# Side-chain swaps in a minibinder for an MmcQ/YjbR family protein

Target, a putative DNA-binding protein from Bacteroidota (possibly a single domain of it): MNIEQLYEYCLNKKAVTEHFPFDDNVLVFKVLGKMFLLTGLDTWEKGEAAINLKCDPDYALELRETYESVEPGYHMSKKHWNTVRVYKGEISPKLLSELIDHSYDLVVKSLPKKIRASL

Starting binder, 93 residues: GSSEEEEFDEIIDKAFERAERYFDNKLWSLAKAGLSEEERRAVVQSVMEEIFERIVKEFGVDDPEILEEFEEVMKWYFEWFLSELNDIAKLAQ

Here is the predicted structure of the unmutated complex.
Amino acid sequence: MNIEQLYEYCLNKKAVTEHFPFDDNVLVFKVLGKMFLLTGLDTWEKGEAAINLKCDPDYALELRETYESVEPGYHMSKKHWNTVRVYKGEISPKLLSELIDHSYDLVVKSLPKKIRASL
Amino acid sequence: GSSEEEEFDEIIDKAFERAERYFDNKLWSLAKAGLSEEERRAVVQSVMEEIFERIVKEFGVDDPEILEEFEEVMKWYFEWFLSELNDIAKLAQ
């Protein structure tokens, strides 16, 4: 998955918007205002693409044990967020899409019912 | 005790969980309160400062290097929750 494919995949999800809330480098996708994916554009430019995704804590531990490319999130809750080193090629495009979906779904479930009803 | 790295991870996780719990409970009401951007920023800053102070006391954090690293993470969380509050405030309009 390249950066263009990432943009397309995320923006095709319902109620997703793109943002740069920290600086010009950190691309963030939000669902109804809440973050579900963060990535440094410089990592894609360098060929060291990495994506940060929310994850169920038990599943996150399983993923980190199974894949070298899945690490605890840097500068975010290590219990709830993974950093996925996409550039290593270990994580298939299908699995990466499933992890993006998982993060999106977790964030949607965390929304107040009043906000979530707009989906 | 825990290793220094394990304790720092616990500090960060506790900080995020407390901030997330506060904002999950208050996001909609804060979004509808008619606050300016400056007022929303002040609310988020106050919440993050209180969380920082309570965790520092709870864990007895006194190493200057750990405090500096924790402050940097808290600045990141501040921008995180401020960005979410500002966007949800737009949705509430």

The site includes a largely hydrophobic patch of the target (F22, M35, L38, M76 and W81), the lysines K30 and K34, and a loop running from H75 to H80. The binder meets it with helices 1 and 3. All structures and binding outcomes here are computed, not measured.

Each mutant is built on the best design so far, called the baseline, and compared with it. Swapped residues always belong to the binder, and the residues they contact belong to the target.

## D87S

D87, in helix 3, forms a salt bridge with K30. In complex with the target, the D87S mutant is predicted to bind more favorably, and it becomes the baseline.

The serine hydrogen-bonds to K30 and rests against G33, which binder I88 now also touches. A small, neutral side chain probably fits well beside this glycine while still giving the lysine a polar partner.

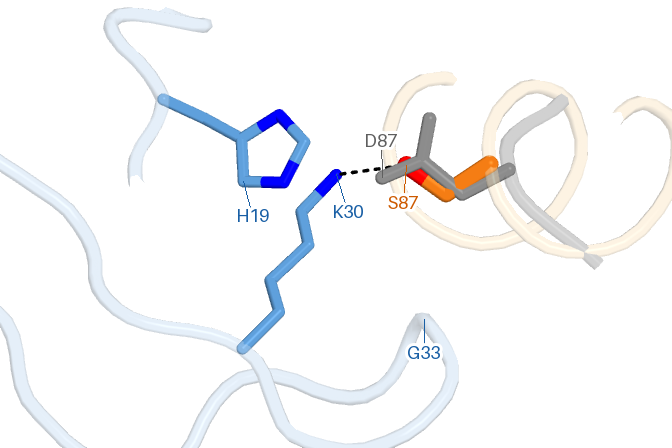
D87S near target H19, K30 and G33, with the old side chain in gray, the new one in orange and target residues in blue. Here and below, any dashes link polar atoms that lie close in one sampled model; the description keeps to bonds found in a majority of the models.

## L27A, W76Y and S87M

L27 in helix 1 grazes K34. In helix 3, W76 lies against F22 and V26, and S87 contacts K30 and G33. The triple mutant is predicted to bind less strongly and is set aside.

A27 has no stable contact, and Y76 trades V26 for H75. M87 touches H19 and G33 but loses the K30 hydrogen bond. Binder E84 loses a salt bridge with K34, and binder I88 leaves G33. These losses may explain the decline, though no swap is isolated.

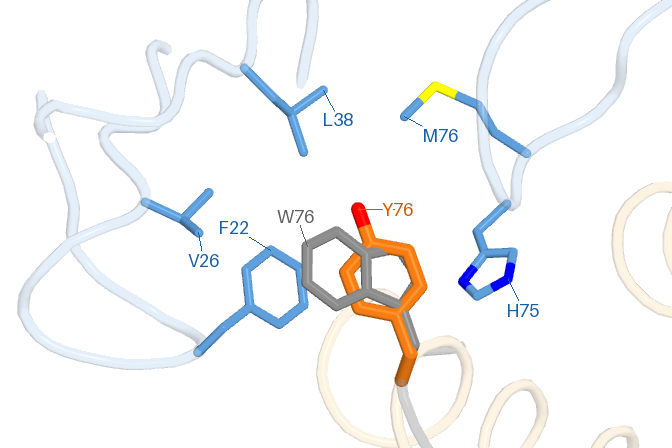
W76Y with target F22, V26, L38, H75 and M76.

## W80F

W80, in helix 3, sits among F22, M35, L38, M76 and W81. Swapping it for phenylalanine hurts predicted binding, so the tryptophan stays.

The smaller ring no longer reaches L38. Binder Y77 also loses target M76, and binder E84 its salt bridge with K34. The patch appears to need the full bulk of the indole.

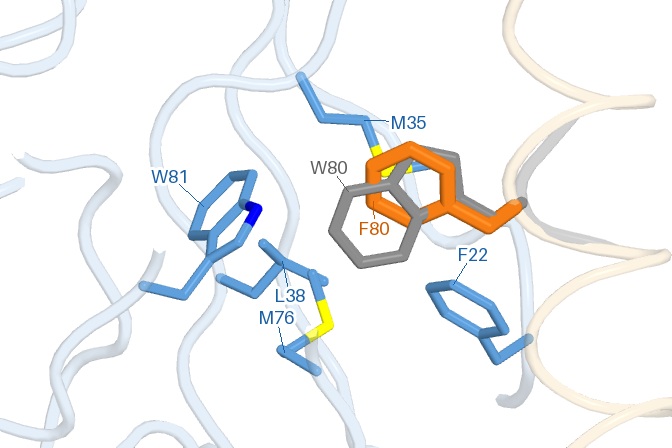
W80F among target F22, M35, L38, M76 and W81.

## D13Q, F16L and E79K

In helix 1, D13 touches S77 and hydrogen-bonds to the K78 backbone, while F16 leans on S77. E79 in helix 3 lies against F22. Computed affinity increases, and all three swaps enter the baseline.

Q13 hydrogen-bonds to the backbones of both M76 and K78 and rests against K78. L16 meets M76, and K79 keeps the F22 contact. Binder D9 now forms a salt bridge with K78 and binder W76 reaches L38, while binder E20 loses its salt bridge with K54 and binder Y77 leaves M76. A closer fit to the target loop is a plausible cause, but the credit cannot be divided among the swaps.

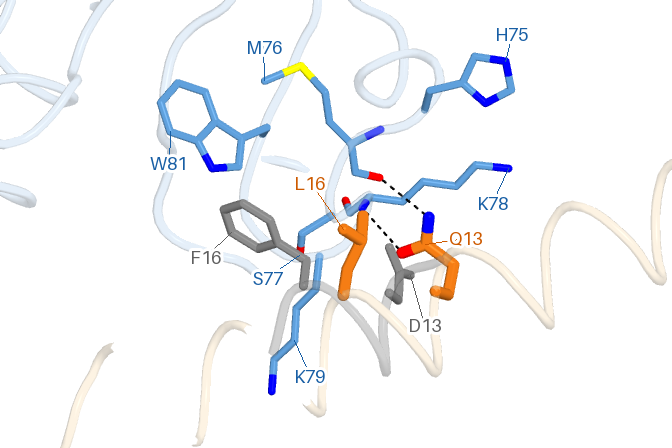
D13Q and F16L beside target H75 through K79 and W81.

## D9R, L27F and S87K

D9 in helix 1 pairs with K78, L27 brushes K34, and S87 contacts K30 and G33. Carrying the three swaps, the binder is expected to attach far less firmly, and they are dropped.

No reliable pose emerges, so the new contacts are unknown. R9 and K87 would each put a positive charge near a target lysine, which suggests repulsion.

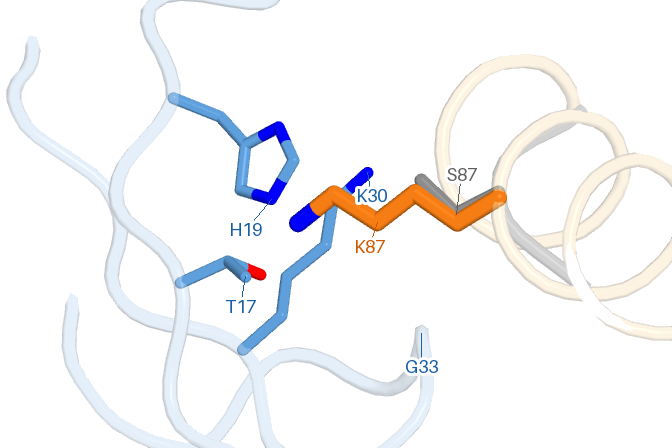
S87K, overlaid on the baseline's pose, with target T17, H19, K30 and G33.

## I12K, W80F and L91I

I12 in helix 1 rests on H75, W80 fills the hydrophobic patch, and L91 in helix 3 touches L32. In predicted binding, the mutant is a step backward and is not kept.

K12 only grazes Y74, F80 misses L38 and W81, and I91 retains L32. Binder V73 and Y77 both lose H75, including the hydrogen bond from Y77 to its backbone, although binder W76 picks up H75 and binder L16 gains S77. W80F is unfavorable alone and probably contributes here.

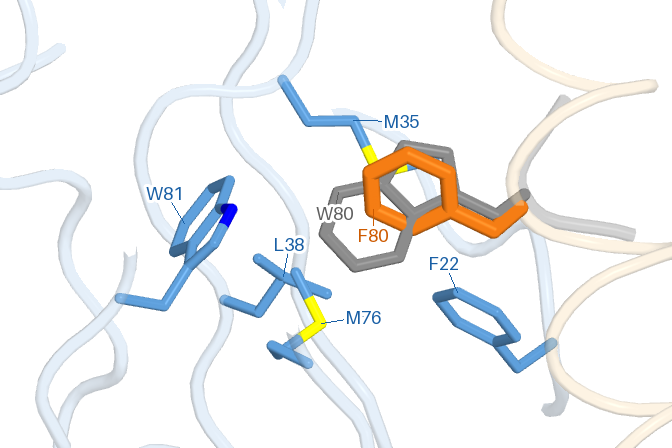
W80F with target F22, M35, L38, M76 and W81.

## I12Q, S83T and E84A

I12 contacts H75. In helix 3, S83 touches P21 and hydrogen-bonds to K30 through both its side chain and its backbone. E84 lies along K34 and M35, with a salt bridge to the former and a hydrogen bond to the backbone of the latter. The mutant is predicted to bind far less favorably, and the baseline stands.

Its placement is too uncertain to assign contacts. Alanine cannot make the polar bonds of E84, and a branched threonine may crowd position 83, but the individual effects are unresolved.

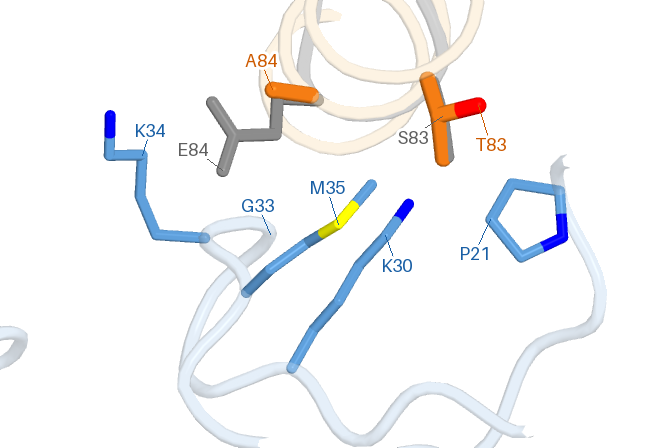
E84A and S83T, overlaid on the baseline's pose, with target P21, K30, G33, K34 and M35.

## D9S, E20V and S87L

D9 pairs with K78, E20 in helix 1 lightly touches S77 and H80, and S87 hydrogen-bonds to K30 beside G33. Predicted binding is much weaker, and the mutant is discarded.

The complex has no dependable pose. Serine cannot form the K78 salt bridge, and leucine brings bulk without a hydrogen-bonding group to K30. Either change could contribute.

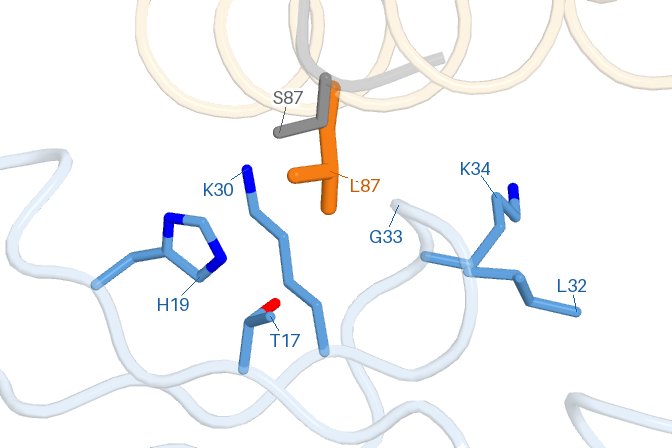
S87L, overlaid on the baseline's pose, with target T17, H19, K30, L32, G33 and K34.

## Y77E, W80Y and E84W

Y77 lies against H75 and hydrogen-bonds to its backbone. Along the same face of helix 3, W80 occupies the hydrophobic patch and E84 engages K34 and M35. Together the swaps severely hurt computed binding, and none is retained.

The prediction does not settle on a trustworthy arrangement. The likely problem is cumulative: position 77 loses its ring, position 80 becomes smaller and more polar, and position 84 exchanges its charge for bulk.

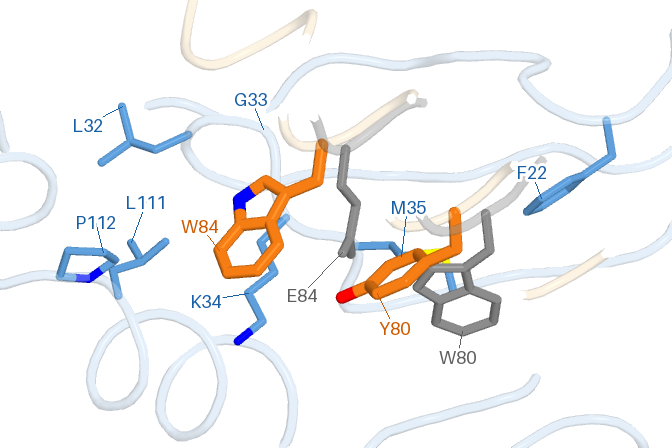
W80Y and E84W with target F22, L32, G33, K34, M35, L111 and P112.

## I12K, W80F and S87D

I12 touches H75, W80 spans the hydrophobic patch, and S87 contacts K30 and G33. Predicted affinity falls sharply, so the baseline is unchanged.

Again K12 only skims Y74, and F80 misses L38 and W81. D87 restores the K30 salt bridge and touches G33. Binder V73 leaves H75, and binder W76 shifts from L38 to V26 and replaces Y77 in bonding to the H75 backbone. The drop exceeds that with I12K, W80F and L91I, consistent with serine suiting position 87 better than aspartate.

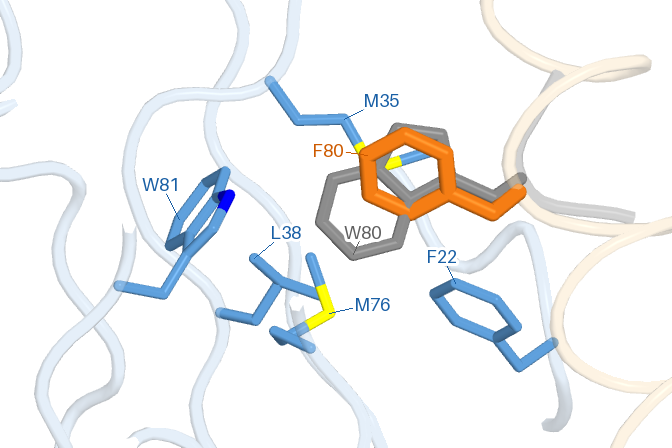
W80F beside target F22, M35, L38, M76 and W81.

## S83N

S83 touches P21 and holds K30 through side-chain and backbone hydrogen bonds. Carrying S83N, the binder is predicted to attach far less firmly, so serine stays.

N83 keeps P21 and a side-chain bond to K30 and adds contact with M35, but the bond from its own backbone to K30 disappears. The larger side chain may prevent helix 3 from approaching closely enough.

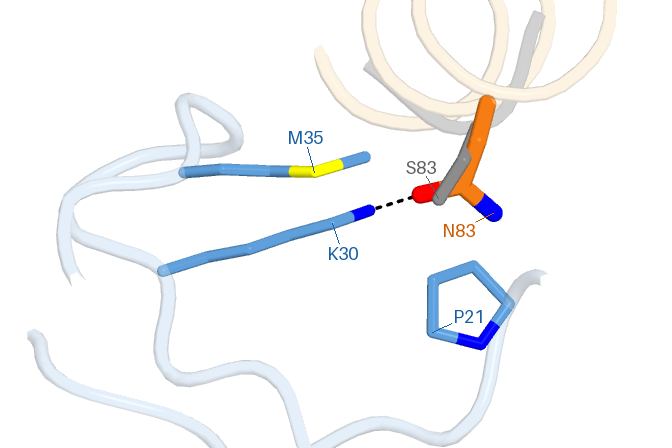
S83N with target P21, K30 and M35.

## D9L, I12V and L16Q

D9, I12 and L16 line helix 1 and contact K78, H75 and M76, respectively. In modelled binding, the mutant loses ground and is not carried forward.

L9 merely brushes K78, V12 has no lasting contact, and Q16 moves to S77. Binder W76 gains H75, but the unchanged binder Q13 loses its hydrogen bonds to the M76 and K78 backbones. Its neighbors probably help hold it against the loop.

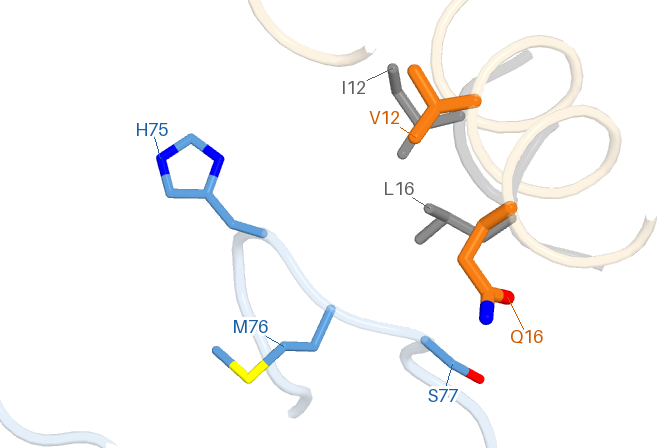
L16Q and I12V with target H75, M76 and S77.

## E84D

E84 lies along K34 and M35, pairing with the K34 charge and bonding to the M35 backbone. The E84D mutant is expected to bind less favorably, and glutamate is retained.

D84 keeps the backbone bond and still touches K34, but its salt bridge switches to K30 and its packing against M35 is lost. Since the charge is unchanged, the shorter reach is the likely cause.

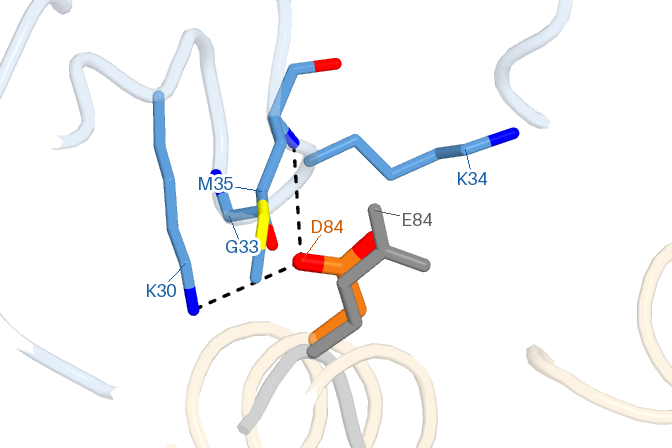
E84D with target K30, G33, K34 and M35.

## L91I

L91, near the end of helix 3, rests against L32. The L91I mutant is predicted to bind about as strongly as the baseline, which remains in place.

Isoleucine makes the same contact, so this edge position seems to accept either shape. The result also suggests that I12K and W80F drive the decline in the earlier mutant containing L91I.

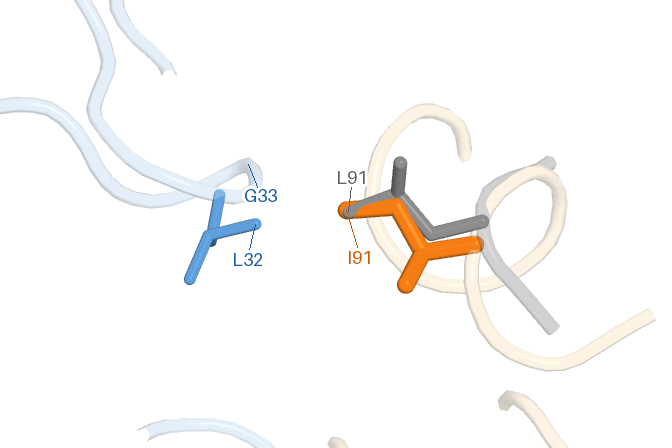
L91I with target L32 and G33.

## W76F

W76 contacts F22 and L38. Phenylalanine here leaves predicted binding essentially unchanged and is not adopted.

F76 keeps F22 and gives up L38. Unlike position 80, this position apparently manages with a smaller aromatic ring.

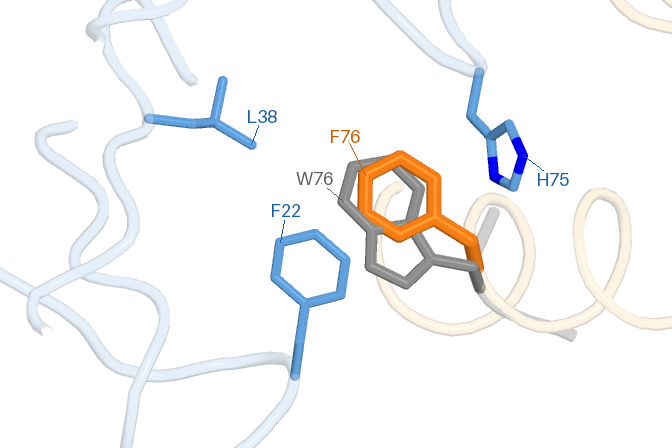
W76F with target F22, L38 and H75.

## A92L

A92, at the end of helix 3, has no persistent target contact. With A92L, computed affinity roughly matches the baseline, and alanine stays.

The leucine just grazes I115, while binder W76 shifts from L38 to V26. The added contact is probably too marginal to matter.

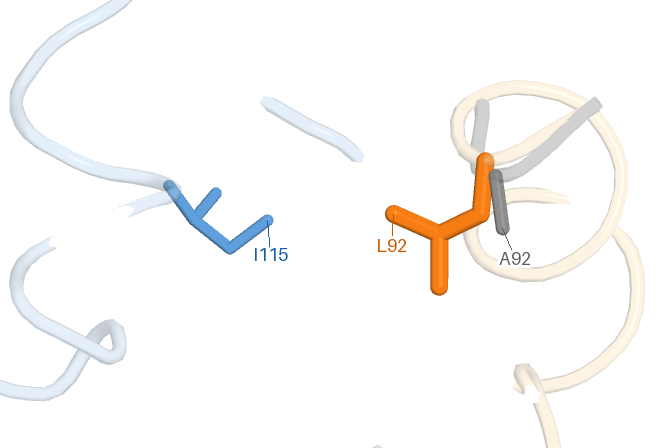
A92L with target I115.

## E71N

E71 in helix 3 makes no stable contact with the target. Carrying E71N, the binder is expected to attach about as firmly, and the baseline is kept.

N71 also stays clear of the target, which probably explains why removing the charge has little effect.

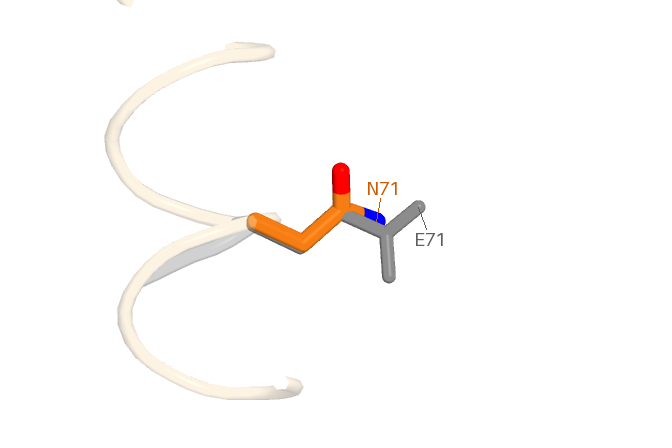
E71N, with no target residue close enough to be drawn.

## The resulting design

The best design carries D13Q, F16L, E79K and D87S. It is predicted to bind far better than the starting binder, with a confidently modelled interface.

Its sequence: GSSEEEEFDEIIQKALERAERYFDNKLWSLAKAGLSEEERRAVVQSVMEEIFERIVKEFGVDDPEILEEFEEVMKWYFKWFLSELNSIAKLAQ

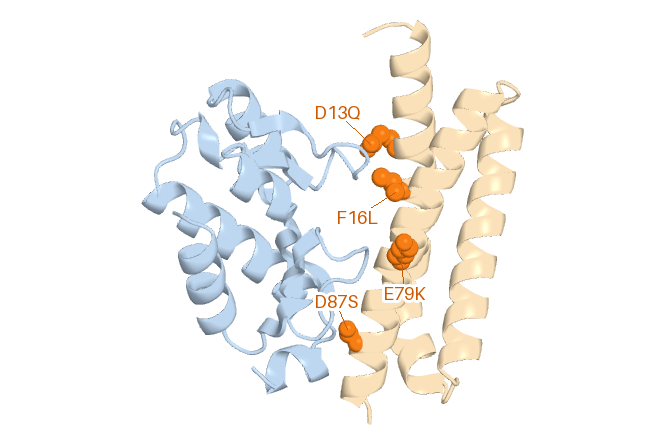
The whole final complex, with the target in pale blue, the binder in pale orange and side chains that differ from the start as orange spheres.

## What the target wants from a binder

The predictions favor an interface centered on helix 3, with the clearest evidence coming from single swaps. Binder position 80 needs a large hydrophobic ring, with tryptophan spanning target F22, M35, L38, M76 and W81. Position 83 favors serine, which lets both its backbone and its side chain bond to target K30. Position 84 favors glutamate, long enough to lie along target K34 and M35 while bonding to both. Position 87 favors a small, neutral hydrogen-bonding residue beside target K30 and G33.

The target loop from H75 to K78 appears to favor a mix of packing and polar bonds, although this evidence comes from combined swaps. Binder I12, V73 and Y77 surround target H75, and binder L16 meets target M76. Binder Q13 bonds to the loop backbone, and binder D9 pairs with target K78. Binder positions 76 and 91 tolerate the conservative swaps tested, and positions 71 and 92 show little effect.

The predictions argue against shrinking W80, shortening E84 or enlarging S83. Combinations that put bulky residues at position 87, place positive charges opposite target K30 and K78, or loosen helix 1 from the loop also fare poorly. A salt bridge alone is no guarantee of better predicted binding: aspartate forms one with target K30 from either position 84 or 87, yet other side chains are favored at both.